# Study Questions: A Helical Minibinder on a TlpA Family Protein

The chemical problem here is a mixed surface. Oily leucine, isoleucine and phenylalanine side chains lie among serines and glutamines, with several arginines and an aspartate around them. A binder has to cover the oily part without stranding polar groups, and answer the charges at the edge. The target is a TlpA disulfide reductase family protein from Bacillaceae, and the binder is a 63-residue minibinder that meets it with helices 1 and 3. Structures and outcomes alike are computed; no experiment stands behind them.

Target sequence: MEQTPSFCLKKYRTDESICLTDYKEKPVLIHLWVAWCPDCIREIPLIEQFHRSISSDDFVILTVNVTGREGTTEQRDKFIKNLSLSVPVLIDEGTTVYDQFGCQSVPTTILLDRKHNIIETYTDRNRFQDILSGISKQLAIRKA
Starting binder sequence: NLEELIEKLIEIVEKNDADEAEKKLKELVNEFKSKFDEKERKIMYALYKTMLEMAKQKKKEKQ

The predicted pose of the binder on its target:
Amino acid sequence: MEQTPSFCLKKYRTDESICLTDYKEKPVLIHLWVAWCPDCIREIPLIEQFHRSISSDDFVILTVNVTGREGTTEQRDKFIKNLSLSVPVLIDEGTTVYDQFGCQSVPTTILLDRKHNIIETYTDRNRFQDILSGISKQLAIRKA
Amino acid sequence: NLEELIEKLIEIVEKNDADEAEKKLKELVNEFKSKFDEKERKIMYALYKTMLEMAKQKKKEKQ
Repeated sequence: MEQTPSFCLKKYRTDESICLTDYKEKPVLIHLWVAWCPDCIREIPLIEQFHRSISSDDFVILTVNVTGREGTTEQRDKFIKNLSLSVPVLIDEGTTVYDQFGCQSVPTTILLDRKHNIIETYTDRNRFQDILSGISKQLAIRKA
Repeated sequence: NLEELIEKLIEIVEKNDADEAEKKLKELVNEFKSKFDEKERKIMYALYKTMLEMAKQKKKEKQ
């Protein structure tokens, strides 16, 4: 049985920490990104739109800025400010969470079910539509 | 049913320009809404809004 890594990371520009265990019994999408990556820049606004369209009671979306792979924090900060993101932005400790999930590229998107098992991992070889399909299947599963 | 909807939404965004995609997405959502329960409709509208944003990005990239 493969165990999903657990983590706690600080939210961007706060002292608040968010832990994966805060979201027990909820499916979770984790999107790992950096500001210099064109695919990440295209996907973040789409993730934000979906986040604003669904209840966090039904599905949790977390983004993780992989600081250890960033170019400059200025580029990241500008991108976040320009989008006025409501989706949580968590700050990796270098590449700690990125490495724990076995990521080999950015963006990497990880879909967890209600028990936080990894259902699917998406990379730049996938279309964003594949991510939406995975999310929708998790949302369609009825609660016991 | 939801999987069928997702496949059709994806096809619309991939095969049409942004203006035509928006029109076809709205038509498809109207067709499916009576077929879904409340939970499914919430998912459908979330997908619809996200697909619209995708179509808008496609238009910006070509301009």

Each variant below is made from the running best, which at first is the starting design.

1. Q: I6->N/Q57->W changes both binder helices. On helix 1, I6 rests against target S133 and S136; late in helix 3, Q57 hydrogen-bonds to the backbone of R42 and touches L46. What follows? A: The variant ranks worse by the model, and the running best stays. N6 gains a hydrogen bond to the backbone of L132 and keeps S136, while W57 moves to P45, giving up both of Q57's contacts. Losing oily surface at 6 and the polar contact at 57 may both matter, but the pair cannot be separated.

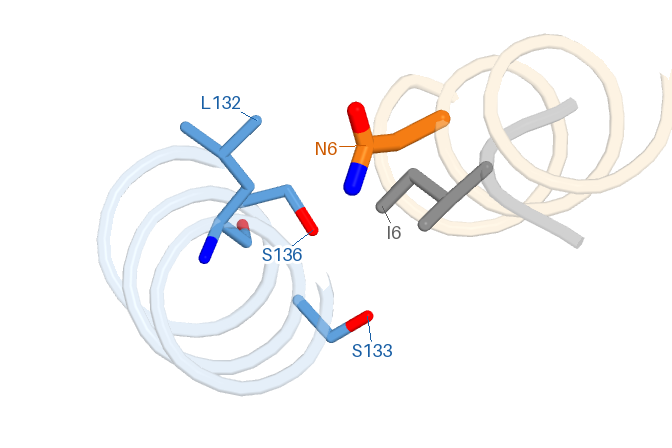
Close-up of I6->N, with the old side chain gray, the new one orange, and target residues L132, S133 and S136 blue. Throughout, dashed lines are the polar contacts of just the one model drawn; the text follows the consensus of the predictions, so the two can differ.

2. Q: T50->Q acts mid-helix 3, where the small T50 lies against target L132. Can a longer, more polar side chain take its place? A: It is predicted to be damaging, by a large margin, so T50 stays. The model no longer places the binder dependably, so there are no new contacts to read. Glutamine's extra length is a likely problem in a spot that held a small residue.

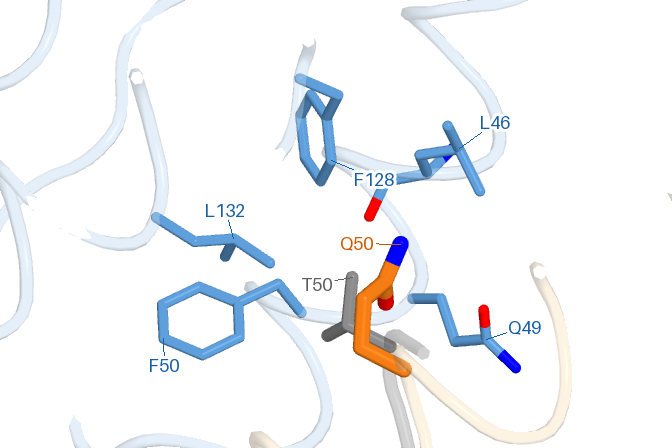
Close-up of T50->Q near target residues L46, Q49, F50, F128 and L132.

3. Q: T50->W/E61->V puts a large aromatic ring at the same spot and removes a negative charge near the end of helix 3. T50 touches L132; E61 only grazes target R42. Does oily bulk do better? A: The calculation strongly disfavors the pair, and it is dropped. Again no reliable placement emerges. Tryptophan's size is a plausible cause, though the loss of E61 is mixed in.

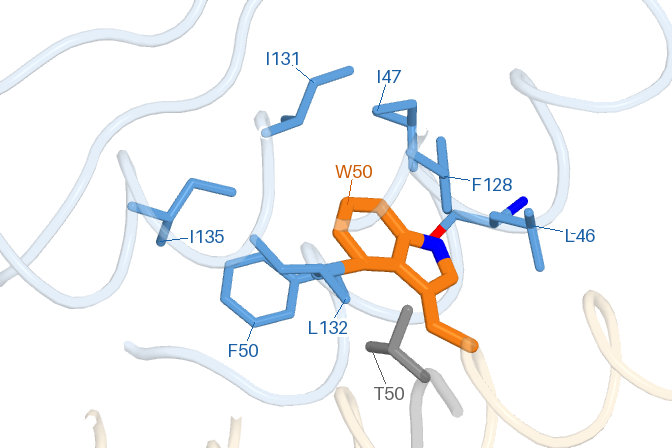
Close-up of T50->W near target residues L46, I47, F50, F128, I131, L132 and I135.

4. Q: L47->Y replaces an oily side chain on helix 3 that touches only target L132. What does an aromatic ring with a hydroxyl do here? A: The modelled interaction gets stronger, and Y47 joins the running best. It reaches F50, L132 and S136, and hydrogen-bonds to the backbone of L132 and S136. The larger side chain probably helps by covering more of the target.

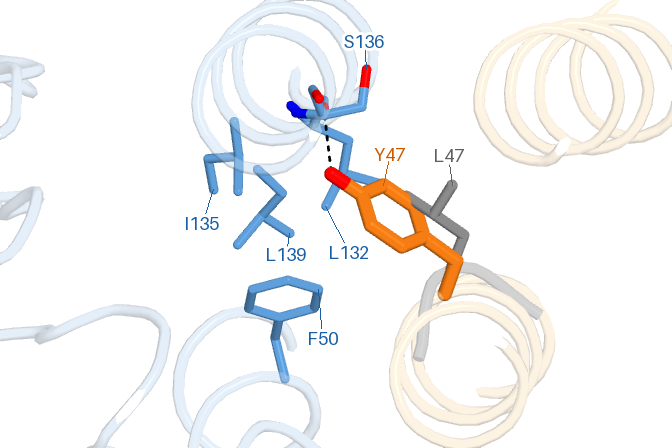
Close-up of L47->Y near target residues F50, L132, I135, S136 and L139.

5. Q: K49->D reverses a charge on helix 3, where K49 lies along target Q49. Does the sign matter? A: The replacement is predicted to be tolerated, with no clear change, and K49 is kept. D49 still meets Q49 and adds a hydrogen bond to S53. Both neighbors are uncharged, which may be why either sign is accepted.

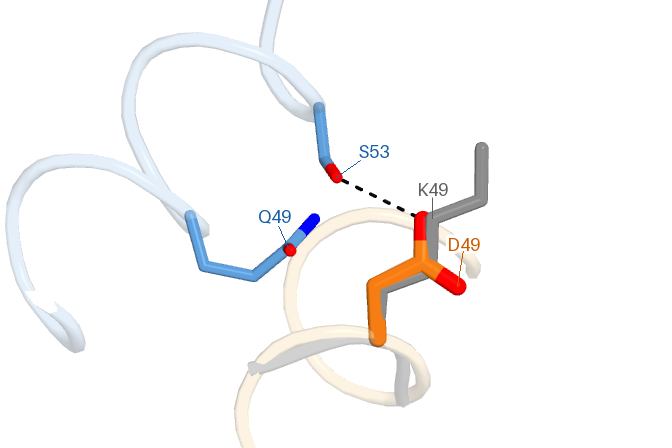
Close-up of K49->D near target residues Q49 and S53.

6. Q: Y47->M tests the new tyrosine, which touches F50, L132 and S136 and hydrogen-bonds to two backbone positions. Can a flexible, oily side chain stand in? A: By the model it is about as likely to bind, so Y47 remains. M47 covers F50, L132, I135 and S136 but makes no hydrogen bonds. Broad coverage may therefore count for more here than those bonds do.

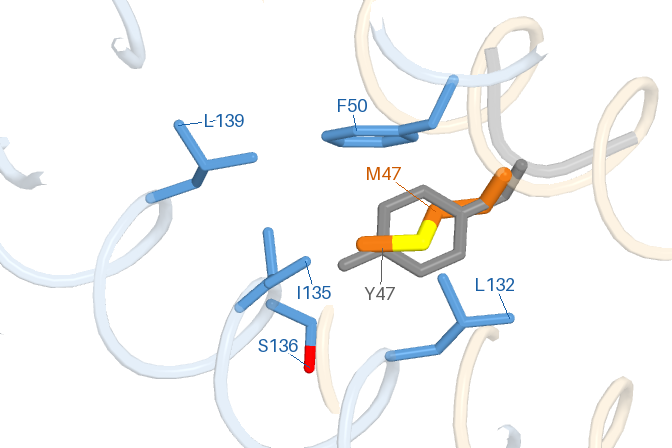
Close-up of Y47->M near target residues F50, L132, I135, S136 and L139.

7. Q: A46->L/K49->D enlarges a small helix 3 residue that sits against target F50, S53 and I54, and repeats the charge reversal beside Q49. Does more oily surface help? A: The variant ranks far worse by the model and is discarded. It has no trustworthy pose. Since K49->D alone was tolerated, L46 is the likelier culprit, perhaps because it is too large for the space alanine fills.

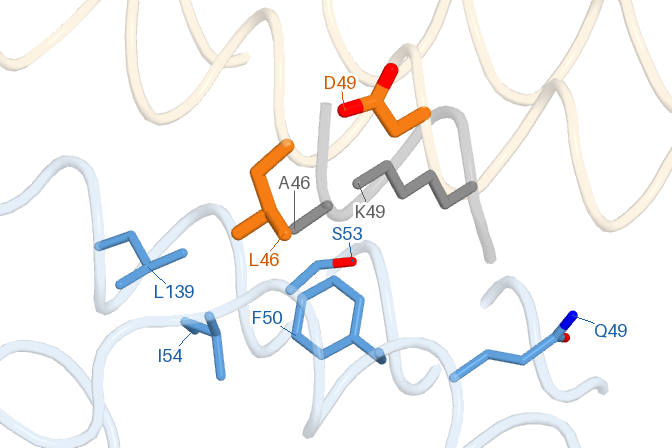
Close-up of A46->L/K49->D near target residues Q49, F50, S53, I54 and L139.

8. Q: K39->D/A46->L pairs the same leucine with a charge reversal early in helix 3. K39 forms a salt bridge with target D58; A46 touches F50, S53 and I54. What now? A: The modelled interaction gets much weaker, and the running best is unchanged. No dependable pose remains. D39 would face D58 with like charge and L46 adds bulk, so either could be at fault.

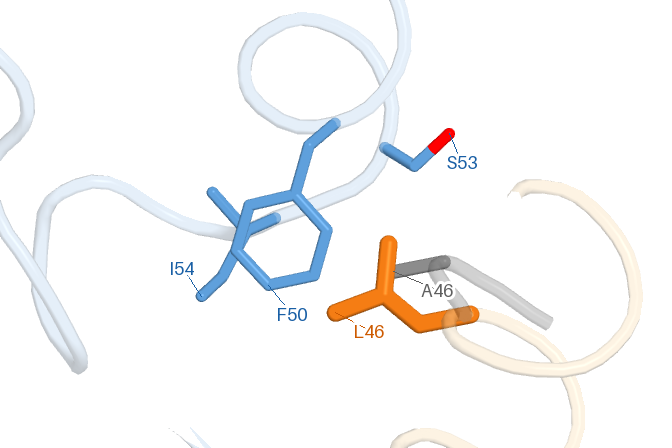
Close-up of A46->L near target residues F50, S53 and I54.

9. Q: I10->Y enlarges a helix 1 side chain lying against target Q129 and S133. Will tyrosine serve here as it did at 47? A: The calculation disfavors it, and I10 stays. Y10 keeps Q129 but loses S133. Nearby, I6 loses S136 and A46 loses I54, while T50 gains F128. The larger ring probably fits less well here than isoleucine.

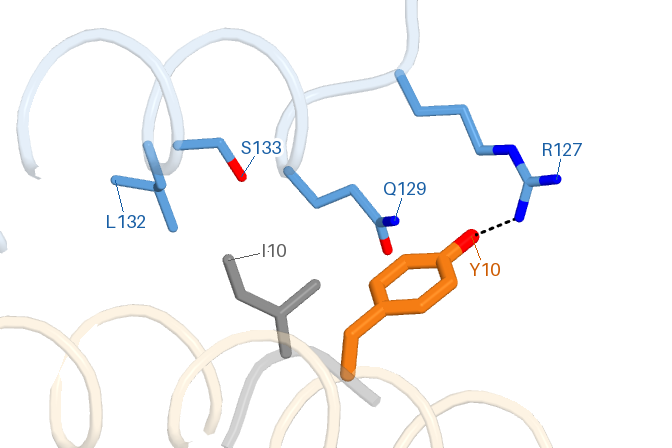
Close-up of I10->Y near target residues R127, Q129, L132 and S133.

10. Q: A46->P/Y47->N alters two neighbors in helix 3. A46 touches F50, S53 and I54; Y47 covers F50, L132 and S136 and bonds to the backbone of the last two. Can the helix absorb both? A: The pair is predicted to be severely damaging and is rejected. P46 keeps all of alanine's contacts, but N47 retains only a hydrogen bond to S136. Proline tends to disrupt helices and asparagine covers less oily surface; the two effects cannot be told apart.

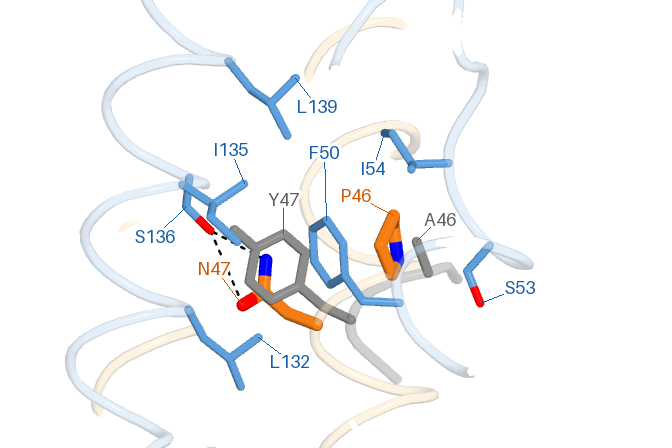
Close-up of A46->P/Y47->N near target residues F50, S53, I54, L132, I135, S136 and L139.

11. Q: E3->G/E14->G strips two acids from helix 1. E3 lies loosely near target S136, K137 and A140; E14 makes a salt bridge with R127 and touches Q129. How much do they contribute? A: Little, by this prediction: the variant ranks about level, and both glutamates are kept. G3 has no steady contact and G14 only brushes R127 and Q129. The exposed salt bridge may add little.

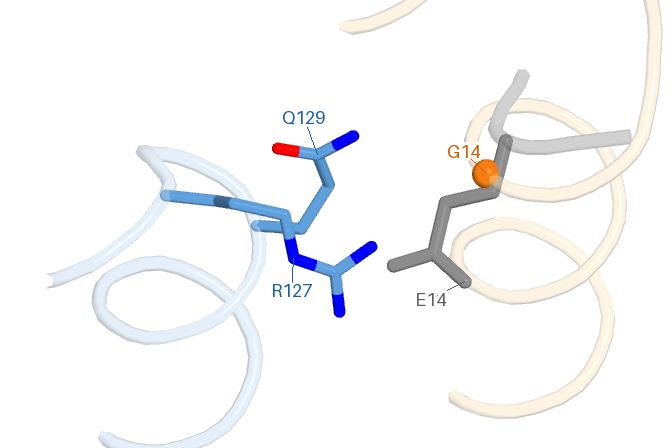
Close-up of E14->G near target residues R127 and Q129.

12. Q: E14->D keeps the negative charge opposite R127 and beside Q129 but shortens the side chain. Does length matter? A: No clear difference appears in the model, and E14 stays. D14 holds the salt bridge and adds a hydrogen bond to Q129. Keeping the charge probably explains why the contact survives.

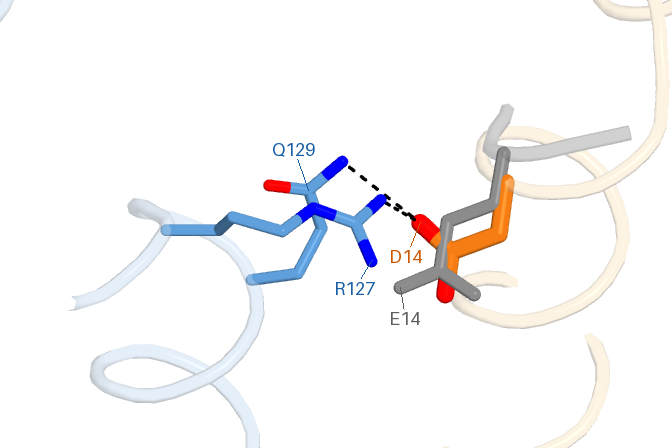
Close-up of E14->D near target residues R127 and Q129.

13. Q: K39->R/M54->V changes two helix 3 residues. K39 pairs with D58, while M54 lies against target L46, F128 and Q129. Is a different positive group plus a smaller oily one an improvement? A: The pair is predicted to be advantageous, and both replacements enter the running best. R39 keeps D58 and hydrogen-bonds to the backbone of L139, despite like charge from R114 nearby. V54 keeps L46 and F128. The added hydrogen bond may help, but neither replacement can claim the gain.

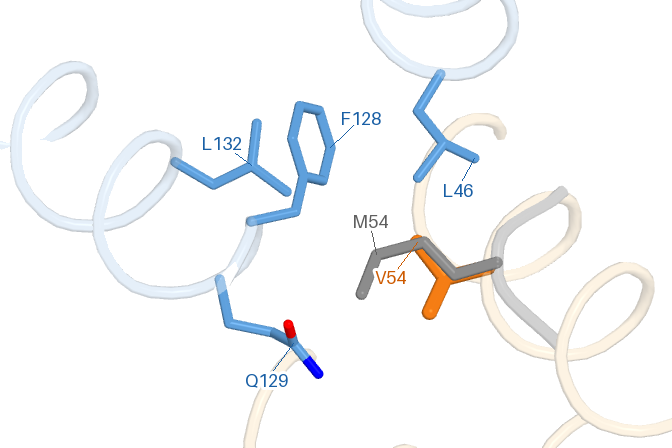
Close-up of M54->V near target residues L46, F128, Q129 and L132.

14. Q: E40->H/E53->A removes two more acids from helix 3. E40 only skims target R142; E53 rests on L46 and Q49. Is that a loss? A: The variant is more likely to bind, by the model, and both replacements are carried forward. H40 now lies against I141, as does L2, while A53 makes only light contact with L46 and Q49. Histidine's ring may suit I141 better than a charged acid, though the gain belongs to the pair.

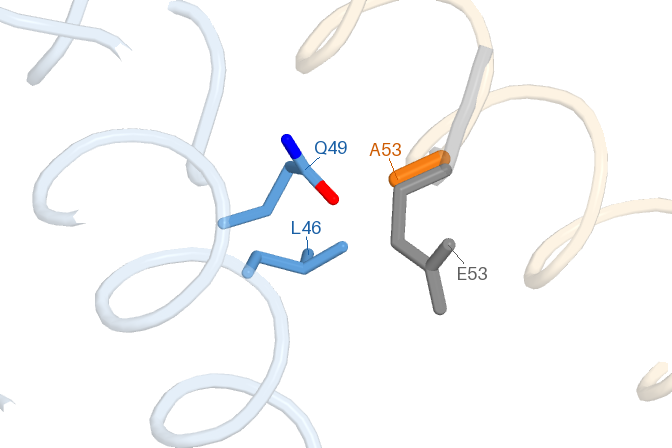
Close-up of E53->A near target residues L46 and Q49.

15. Q: E14->N/K42->R revisits helix 1 and adds a change in helix 3. E14 now sits loosely by R127 and Q129, and K42 lies near S53. Do new polar contacts help? A: The prediction is essentially unchanged, so neither is adopted. N14 hydrogen-bonds to R127 and Q129, and R42 forms a salt bridge with D58. The latter may be partly redundant, as R39 already pairs with D58.

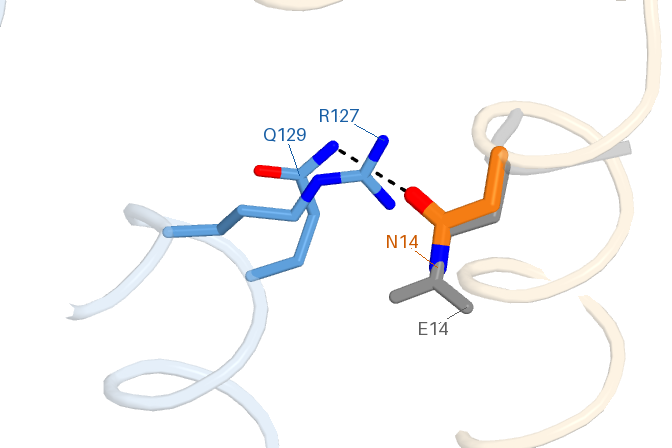
Close-up of E14->N near target residues R127 and Q129.

16. Q: R39->L/A53->G takes away the charge that pairs with D58 and bonds to the backbone of L139, and trims A53, which lies lightly on L46 and Q49. Can the interface spare them? A: The calculation disfavors this heavily, and the running best holds. L39 only grazes R142, and L2 and H40 both lose I141. Leucine cannot answer D58's charge, a likely cause, though glycine may also loosen the helix.

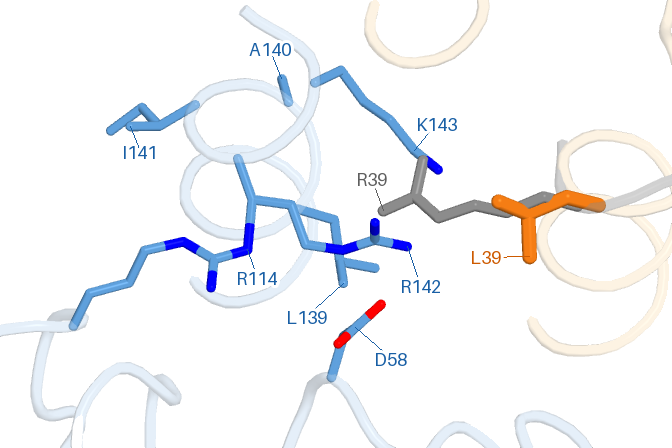
Close-up of R39->L near target residues D58, R114, L139, A140, I141, R142 and K143.

17. Q: K49->D returns in the altered background, where K49 makes only slight contact with Q49 and S53. Is the answer the same? A: Yes, it is again predicted to be tolerated, and K49 remains. D49 makes equally slight contact with the same two residues, which may be why the charge matters little.

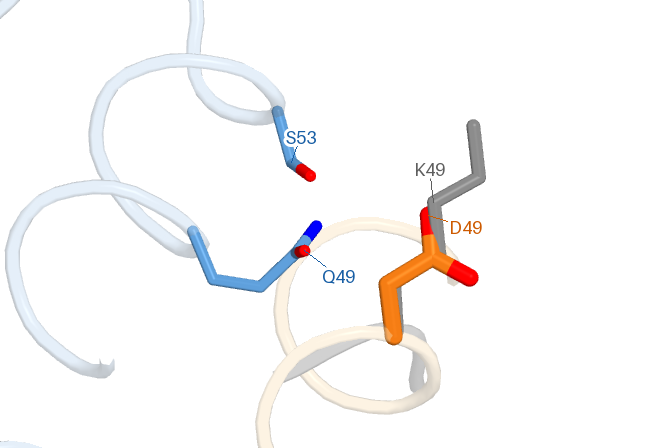
Close-up of K49->D near target residues Q49 and S53.

18. Q: H40->M/E61->K replaces the ring lying on I141 and reverses the charge that forms a salt bridge with target R42. Which contacts survive? A: Neither does, and the variant is less likely to bind, by the model; it is set aside. M40 only skims L139, and K61 has no steady partner. Lysine would share R42's positive charge, a probable drawback, but the loss at 40 is entangled with it.

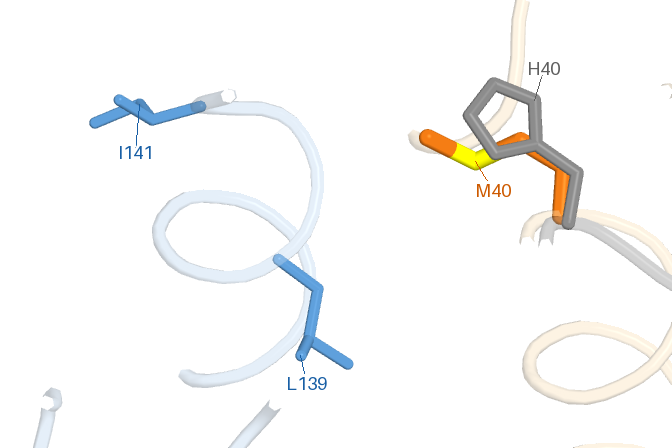
Close-up of H40->M near target residues L139 and I141.

The overall best is therefore the starting design with K39->R, E40->H, L47->Y, E53->A and M54->V. It ranks far better than the start by the model.

Final binder sequence: NLEELIEKLIEIVEKNDADEAEKKLKELVNEFKSKFDERHRKIMYAYYKTMLAVAKQKKKEKQ

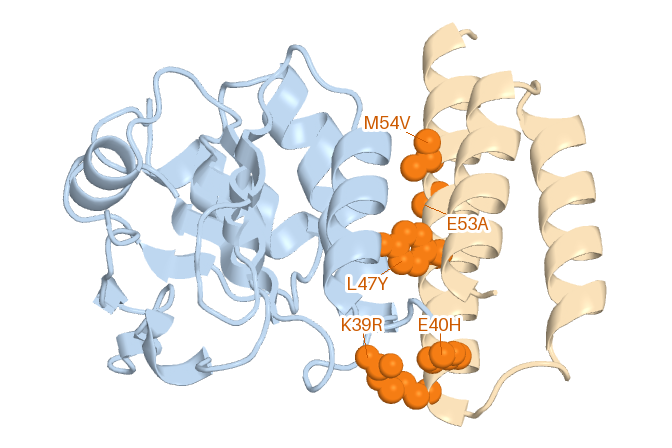
The whole final complex, target pale blue and binder pale orange, with side chains that differ from the start as orange spheres.

What does this target want from a binder? The predictions favor a helix 3 that carries most of the interface. Position 47 wants a large side chain that spreads over F50, L132 and S136: tyrosine improves on leucine, and methionine does about as well. Position 50 favors small threonine, since glutamine alone fails badly and tryptophan fails in a pair. Position 46 favors alanine; leucine and proline appear only in failing pairs, but leucine's case is the clearer one, because one partner was harmless alone.

At position 39, a positive charge facing D58 is favored, with arginine part of a winning pair and aspartate and leucine part of losing ones. Valine at 54, against L46 and F128, and histidine at 40, near I141, also arrived in winning pairs, so their separate worth is uncertain. The same doubt covers an acid at 61 facing R42, and glutamine at 57.

On helix 1, isoleucine at 10 is preferred to tyrosine, and an oily residue at 6 is probably useful. Positions 14 and 49 are forgiving, so effort there is expected to return little. Above all, the model advises against bulk at 46 and 50, and against losing the positive charge at 39.